Biochemist: Which surface does this nanobody cover on its target, the excisionase family DNA binding protein from Hydromonas duriensis?

The target sequence is: MKTKNMEKTNFTKNQFISTGGVAKRLGLSSVTVQKMVDEGVLAAFKTMGGHRRVLLESVENFERDIARQLSGGGDVKERDVP

The starting nanobody is: QVQLVESGGGPVEAGGSLRLSCAASGRTSDIFAMAWFRQAPGKEREFLSVLKMASGSTSIADSVKGRFTMSRDPAKITVYLQMNGLKPEDTAVYYCAALLLVLGAGVIRGGLKLDWGQGTQVTVSS

The two are predicted to dock like this:
């Protein structure tokens, strides 16, 4: 639902990962991953069997945020504020 | 809230070694990763290394690969930066940082926040 196609070849393929898979990938506890889903940091839905599936794109966005925070030590404004 | 205390800086001769320590206290359960940065006079802050707390995996910047190593104490929330083969250009203030995963009320999106220690001076003389 969050995916918008601006070009035909750029249709976002909805790929999903289990919460256990997220925990392994990000190095977090399952409890923390559930909280991230509950808070909307990660986008997820429940299957008919009651299992949560996390949208892979939201995990990738989180990973990009990690890289942004670490590149160059954050932005210059954050370095200047004690 | 997390507090970070660096130690181990000081003067050292070129070719020498130092080991920096960073002890974390407070809400350390929020810490996703610990990192080292440095800032030389008149220069922008430079990323050096990061260690993910759950896995223990590390990444190190190419500029110091082979000379600097990051590690952690398995018994506590303390990370180290071992610096070997020091050069005058390594002279800088070295900062420990904690990458926090903050969830719940009081955060705009519930996500990552970078907290900084006070810094420790390393001065390498030739």
């Amino acid at each position: 639902m969050k995916t918008k196609n601006m070009e035909k070849t750029n249709f976002t393929k909805n790929q999903f990962i289990s919460t256990g898979g997220v925990a392994k990938r990000l190095g977090l506890s399952s409890v923390t991953v559930q909280k991230m889903v509950d808070e909307g940091v990660l986008a997820a839905f429940k299957t008919m069997g009651g299992h949560r599936r996390v949208l892979l794109e939201s995990v990738e966005n989180f990973e990009r945020d990690i890289a942004r925070q670490l590149s160059g030590g954050g932005d210059v404004k954050e370095r200047d504020v004690p | 809230q997390v507090q970070l205390v660096e130690s181990g800086g000081g003067p050292v001769e070129a070719g020498g070694s130092l080991r920096l320590s960073c002890a974390a206290s407070g809400r350390t359960s929020d810490i996703f990763a610990m990192a080292w940065f440095r800032q030389a006079p008149g220069k922008e802050r430079e990323f050096l290394s990061v260690l993910k707390m759950a896995s223990g995996s590390t990444s190190i910047a190419d500029s110091v690969k082979g000379r600097f190593t990051m590690s952690r104490d398995p018994a506590k929330i303390t990370v180290y930066l071992q610096m070997n083969g020091l050069k005058p250009e390594d002279t800088a203030v070295y900062y420990c940082a904690a990458l926090l995963l903050v969830l719940g009320a009081g955060v705009i999106r519930g996500g990552l926040k970078l907290d900084w220690g006070q810094g420790t001076q390393v001065t390498v003389s030739s």

Structural biologist: It covers a mostly helical, hydrophobic surface comprising the target's Met36, Phe62, Ile66 and Leu70, plus Leu28 in a loop. CDR3 supplies much of the contact, joined by CDR1, CDR2 and the framework. Numbering is sequential along each chain, with no antibody scheme. Every structure and outcome here comes from computed predictions of the interface, not from measurement.

Biochemist: What does the mutation A54R do in the nanobody's CDR2?

Structural biologist: Ala54 only grazes target Gly27. With arginine, predicted affinity rises, and this design becomes the parent sequence, the one that further mutations are made on. Arg54 lies along target Gly27, Leu28 and Ser29 and hydrogen-bonds to the Leu28 backbone. Its reach probably outweighs the loss of binder Leu103's contact with target Glu39.

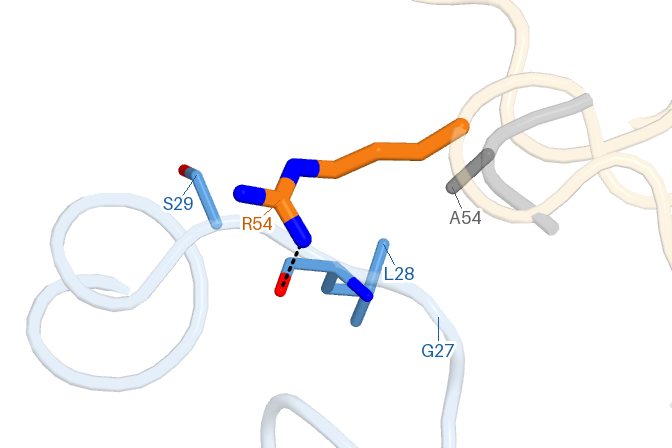
A54R is shown by target Gly27, Leu28 and Ser29, with the old side chain gray, the new one orange and target residues blue. Each close-up shows one of several predicted models, with close polar atoms joined by dashes; a bond that most other predictions lack is treated as absent in the text.

Biochemist: What about L101F in CDR3?

Structural biologist: Leu101 sits among target Leu28, Met36 and Phe62. Predicted affinity falls sharply, and the model cannot place the nanobody reliably. This hydrophobic site may be the wrong shape for a rigid ring.

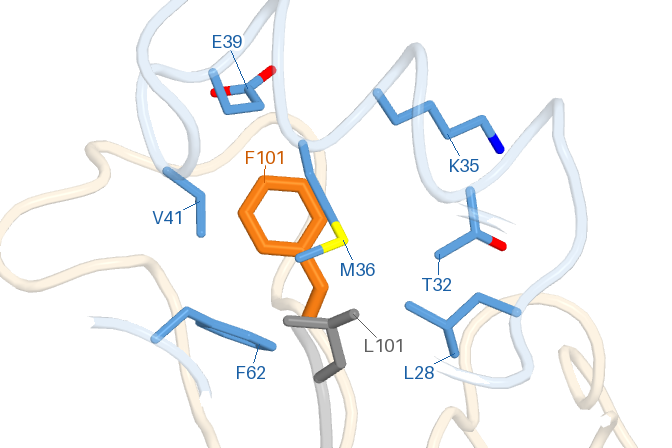
L101F is shown with target residues including Leu28, Met36 and Phe62.

Biochemist: And L114F, further along that loop?

Structural biologist: Leu114 just brushes target Gln69. The mutation is predicted to be strongly deleterious, leaving no dependable binding mode. So faint a contact doesn't explain that; perhaps the leucine supports the conformation of CDR3.

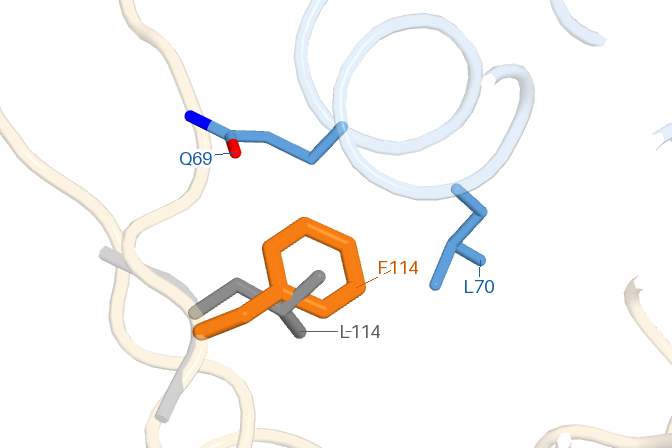
L114F is overlaid on the parent sequence's pose beside target Gln69 and Leu70.

Biochemist: How does R54N compare?

Structural biologist: Arg54 spans the target loop from Gly27 to Ser29. With asparagine, the design is less likely to bind, by the model. Asn54 hydrogen-bonds to the target's Gly27 backbone but misses Ser29, and CDR3 loses contacts with target Leu28 and Glu39. The shorter side chain seems to cover the loop less well, and arginine stays.

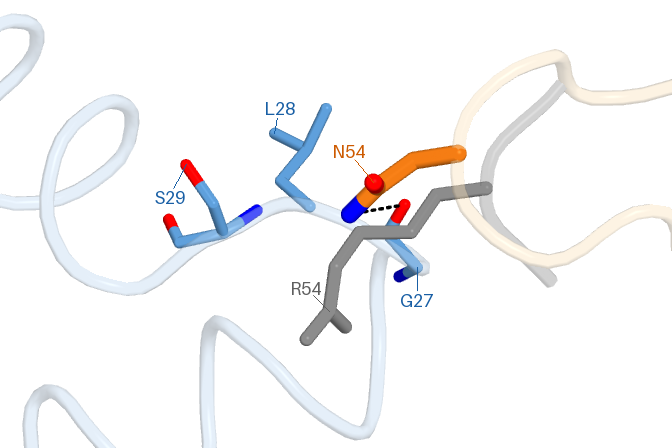
R54N appears beside target Gly27, Leu28 and Ser29.

Biochemist: What happens with F32L in CDR1?

Structural biologist: Phe32 rests against target Leu28 and Ile66. Predicted affinity falls. Leu32 keeps Leu28 but trades Ile66 for target Phe62, the nanobody shifts, and its Leu101 leaves target Leu28. An aromatic ring probably fills this space better.

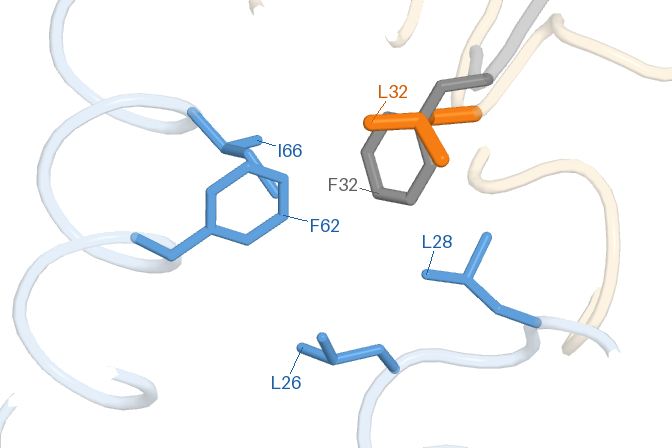
F32L is drawn with target Leu26, Leu28, Phe62 and Ile66.

Biochemist: And the combination R54H/S55N/A105F/L112V?

Structural biologist: Arg54 holds the target loop, Ser55 has no stable partner, Ala105 skims target Glu39, and Leu112 lies against target Phe62, Asp65 and Ile66. The set is predicted to be deleterious. In a shifted pose, His54 covers the loop without the hydrogen bond, Asn55 grazes target Gly27, and Phe105 finds no lasting contact. Val112 makes backbone hydrogen bonds to target Asp65 and Gln69 but loses Ile66. No single mutation can be blamed.

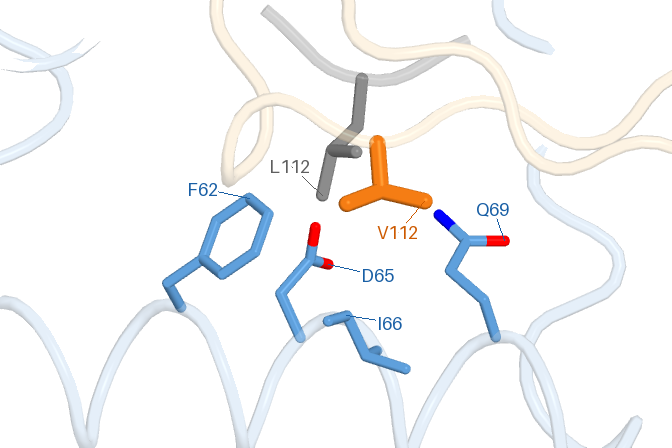
L112V is shown with target Phe62, Asp65, Ile66 and Gln69.

Biochemist: What of S59G/L101A/G110F/L114I?

Structural biologist: Leu101 occupies its hydrophobic site, while the others touch lightly: Ser59 at target Arg79, Gly110 at target Val41 and Phe62, and Leu114 at target Gln69. The model finds this design far less likely to bind and gives no trustworthy pose. Trimming Leu101 could leave a cavity, though the effects can't be separated.

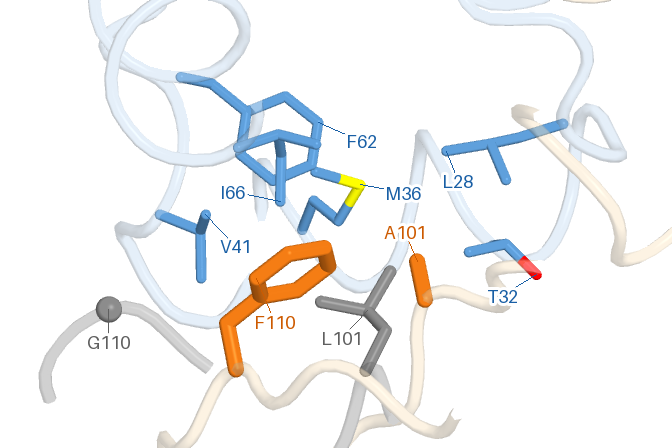
L101A and G110F appear with target residues including Met36, Val41 and Phe62.

Biochemist: What does L112S do alone?

Structural biologist: Leu112 covers Phe62, Asp65 and Ile66 on a target helix. Predicted affinity falls steeply, with no well-defined complex. A small polar serine presumably cannot bury that largely nonpolar patch.

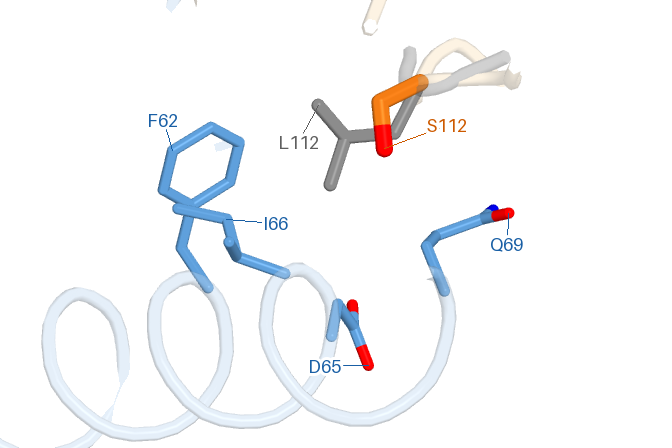
L112S is overlaid on the parent sequence's pose near target Phe62, Asp65, Ile66 and Gln69.

Biochemist: And L114V?

Structural biologist: Leu114 has only its glancing contact with target Gln69. Valine is predicted to be strongly deleterious, and the nanobody's placement becomes uncertain. Contacts again offer no explanation, but with both larger and smaller replacements disfavored, leucine's particular shape may matter.

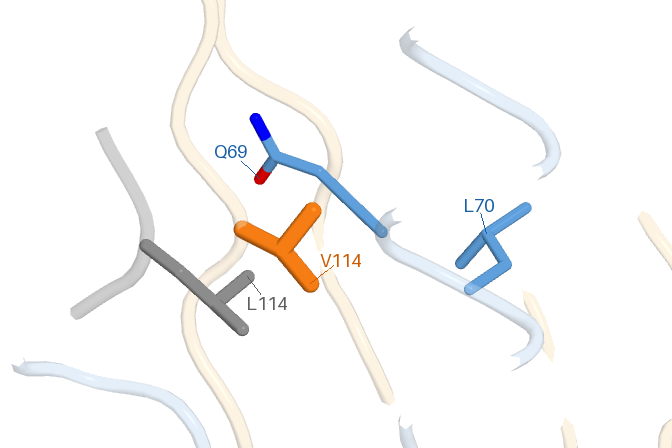
L114V is drawn beside target Gln69 and Leu70.

Biochemist: How about S55T in CDR2?

Structural biologist: Ser55 makes no consistent contact with the target. The mutation is predicted to be beneficial and joins the parent sequence. Thr55 takes over from Arg54 against target Gly27, and binder Lys52 hydrogen-bonds to the target's Leu26 backbone, though binder Gly104 loses its bond to target Glu39. The added methyl may help seat CDR2 against the glycine's exposed backbone.

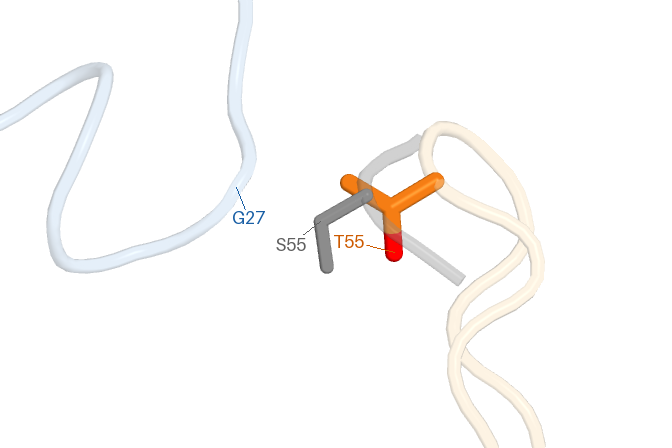
S55T is shown next to target Gly27.

Biochemist: What follows from F32Y?

Structural biologist: Phe32 still lies on target Leu28 and Ile66. Predicted affinity rises, so tyrosine is carried forward. Its ring keeps those contacts, and it replaces binder Lys52 in hydrogen-bonding to the target's Leu26 backbone. In this background, the hydroxyl plausibly adds an anchor without sacrificing aromatic packing.

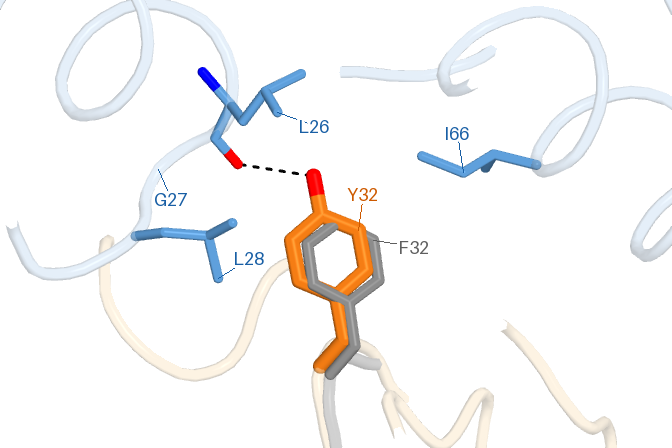
F32Y appears with target Leu26, Gly27, Leu28 and Ile66.

Biochemist: And S59L/L101Y/G104H/L112F?

Structural biologist: Ser59 now has no regular partner, Leu101 and Leu112 meet the patch around target Phe62, and the Gly104 backbone again bonds to target Glu39. Predicted affinity falls a long way, and no convincing pose emerges. Crowding by the new rings is plausible, but no mutation is isolated.

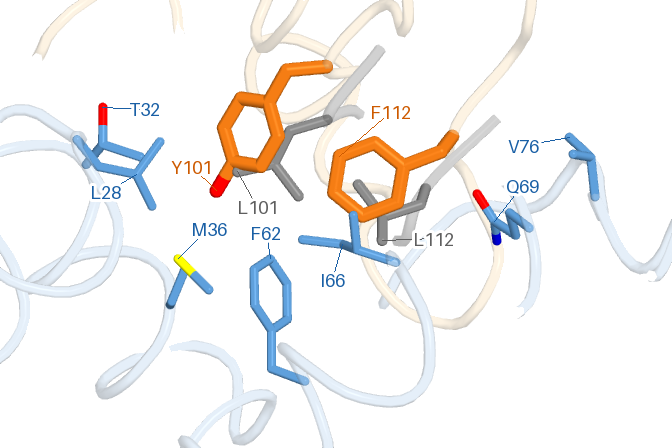
L112F and L101Y are shown with target residues including Met36, Phe62 and Ile66.

Biochemist: What about S57T?

Structural biologist: Ser57 doesn't engage the target steadily. The mutation is predicted to be neutral, so the parent sequence stands. Thr57 brushes target Pro82 and binder Lys52 regains its bond to target Leu26, apparently too little to matter.

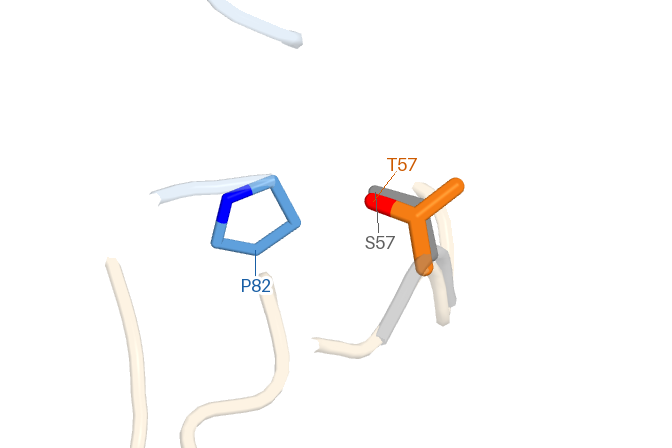
S57T is drawn beside target Pro82.

Biochemist: How does A33K/K52T/S57T/G110S fare?

Structural biologist: Ala33 and Ser57 lack stable contacts, Lys52 skims target Arg25 and Leu26, and Gly110 grazes target Val41. This design is more likely to bind, by the model, and becomes the parent sequence. Lys33 lies against target Ile66 and Val81 and hydrogen-bonds to the Pro82 backbone. Thr52 meets target Gly27, Thr57 rests on target Pro82, and Ser110 hydrogen-bonds to target Glu39. Binder Tyr32 and Phe47 also gain target Phe62 and Val76, respectively. Engaging the target's C-terminal stretch may be the advantage, but the credit belongs to the set.

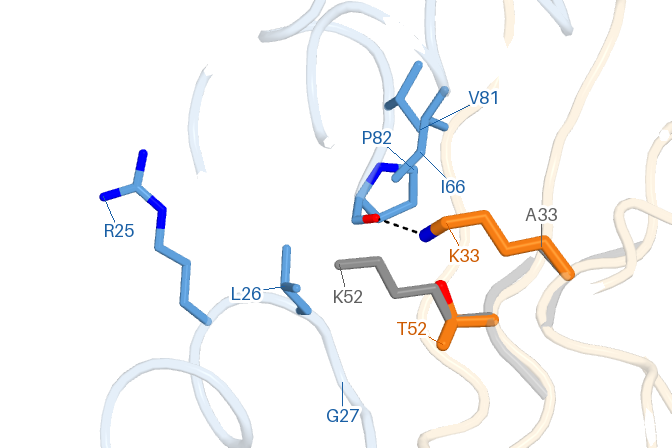
K52T and A33K appear with target residues including Gly27, Ile66, Val81 and Pro82.

Biochemist: And S59R on that background?

Structural biologist: Ser59 now hydrogen-bonds to the target's Asp80 backbone and touches Pro82. Predicted affinity is essentially unchanged, and serine stays. Arg59 keeps those interactions and adds a salt bridge to Asp80, perhaps offset by the cost of desolvating and ordering a long charged side chain.

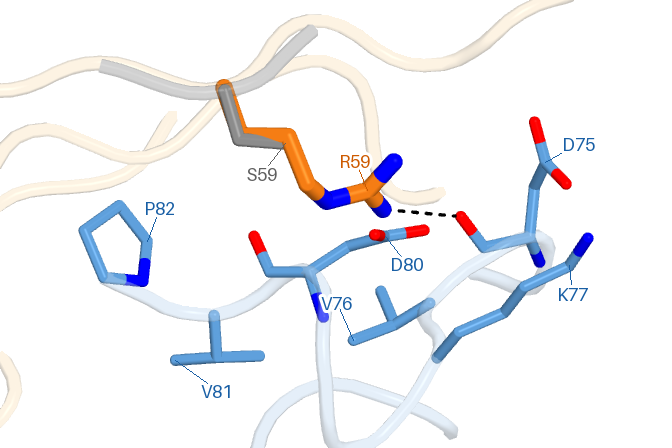
S59R is shown with target residues including Asp80, Val81 and Pro82.

Biochemist: What does the reversion Y32F do?

Structural biologist: Tyr32 bonds to the target's Leu26 backbone and contacts Leu26, Leu28, Phe62 and Ile66. Reverting is predicted to be neutral, and the parent sequence keeps tyrosine. Phe32 retains all but Leu26, while binder Leu112 loses a backbone hydrogen bond to target Gln69. The ring seems to be the lasting requirement, with the hydroxyl mattering less in this broader interface.

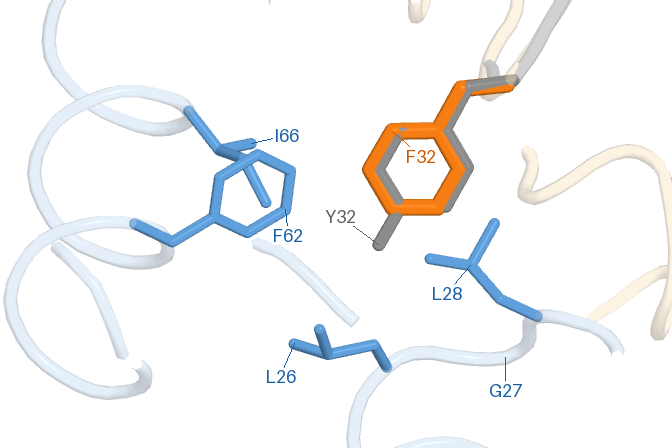
Y32F is drawn with target Leu26, Gly27, Leu28, Phe62 and Ile66.

Biochemist: And Y32F/V50T/T58W/L99T?

Structural biologist: Tyr32 sits as before, Val50 contacts target Leu70 and Pro82, Thr58 grazes that proline, and Leu99 lies on target Ile66 and Gln69. Predicted affinity falls greatly. The pose moves, Phe32 loses target Leu26, Thr50 loses Pro82, and Trp58 has no firm partner. Thr99 hydrogen-bonds to Gln69 but gives up Ile66. Since Y32F alone is neutral, suspicion falls on the others, perhaps the polar threonines facing hydrophobic surface.

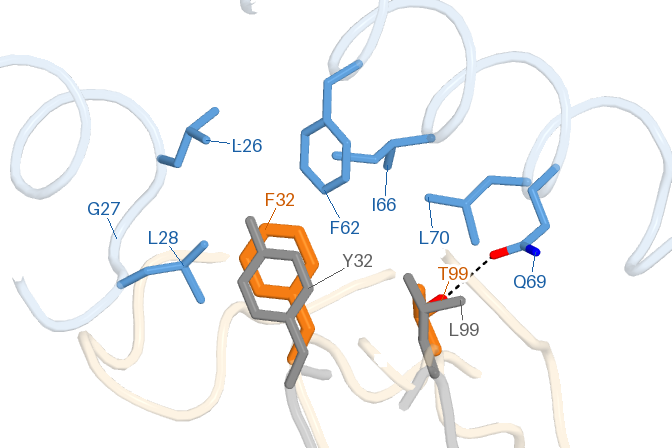
Y32F and L99T appear with target residues including Leu28, Ile66 and Gln69.

Biochemist: What about Y32F/L101F/L103A/L114Y?

Structural biologist: Tyr32 and Leu101 share target Leu28 and Phe62, Leu103 covers target Lys35, Met36 and Glu39, and Leu114 skims target Gln69 and Leu70. The combination is predicted to be strongly deleterious. Phe32 again loses target Leu26, Phe101 meets target Thr32 and Met36 but leaves Leu28 and Phe62, and Ala103 keeps only Lys35. As the nanobody shifts, Tyr114 bonds to Gln69 and the framework reaches target Gly73 and Gly74, while binder Thr52 and Thr55 leave target Gly27. L101F is a likely contributor, given its effect alone.

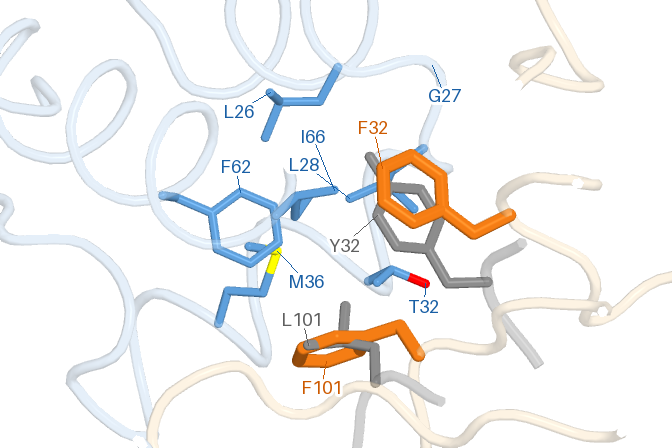
Y32F and L101F are shown with target residues including Leu28, Thr32, Met36 and Phe62.

Biochemist: Which design is best overall?

Structural biologist: The one carrying F32Y/A33K/K52T/A54R/S55T/S57T/G110S. Its predicted affinity is far above that of the starting nanobody, and its interface is modelled with confidence.

Its sequence is: QVQLVESGGGPVEAGGSLRLSCAASGRTSDIYKMAWFRQAPGKEREFLSVLTMRTGTTSIADSVKGRFTMSRDPAKITVYLQMNGLKPEDTAVYYCAALLLVLGAGVIRSGLKLDWGQGTQVTVSS

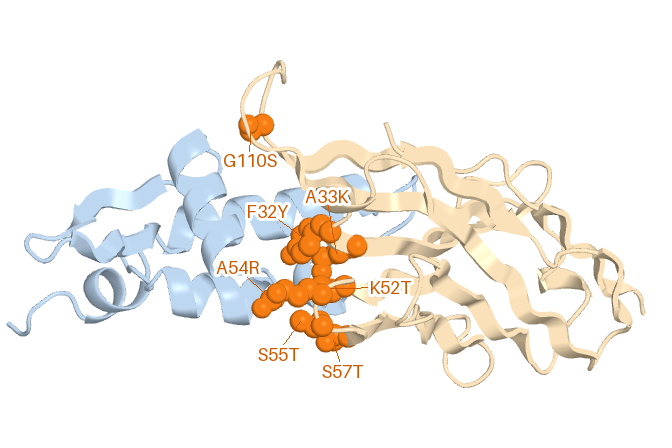
The whole final complex shows the target in pale blue and the binder in pale orange, with side chains that differ from the start as orange spheres.

Biochemist: So what does this target want from a binder?

Structural biologist: The predictions favor a closely fitted hydrophobic center. Binder leucines at 99, 101, 103 and 112 and an aromatic ring at 32 cover target Leu28, Met36, Phe62 and Ile66, while binder Phe37, Phe47 and Val50 cover target Leu70. Single mutations support the choices at 32, 101 and 112, and favor leucine at 114 despite its scant contact.

At the rim, they favor a long arginine at 54 and threonine at 55 against the target's Gly27 to Ser29 loop. Binder Lys33, Thr52, Thr57 and Ser110 are favored as a group, reaching that loop, target Glu39 and the target's C-terminus.

They disfavor a ring at 101, serine at 112, phenylalanine or valine at 114, leucine at 32 and asparagine at 54. An extra salt bridge from 59 brings no predicted gain, and designs that give up central hydrophobic packing fare worse in the model even when they form new hydrogen bonds.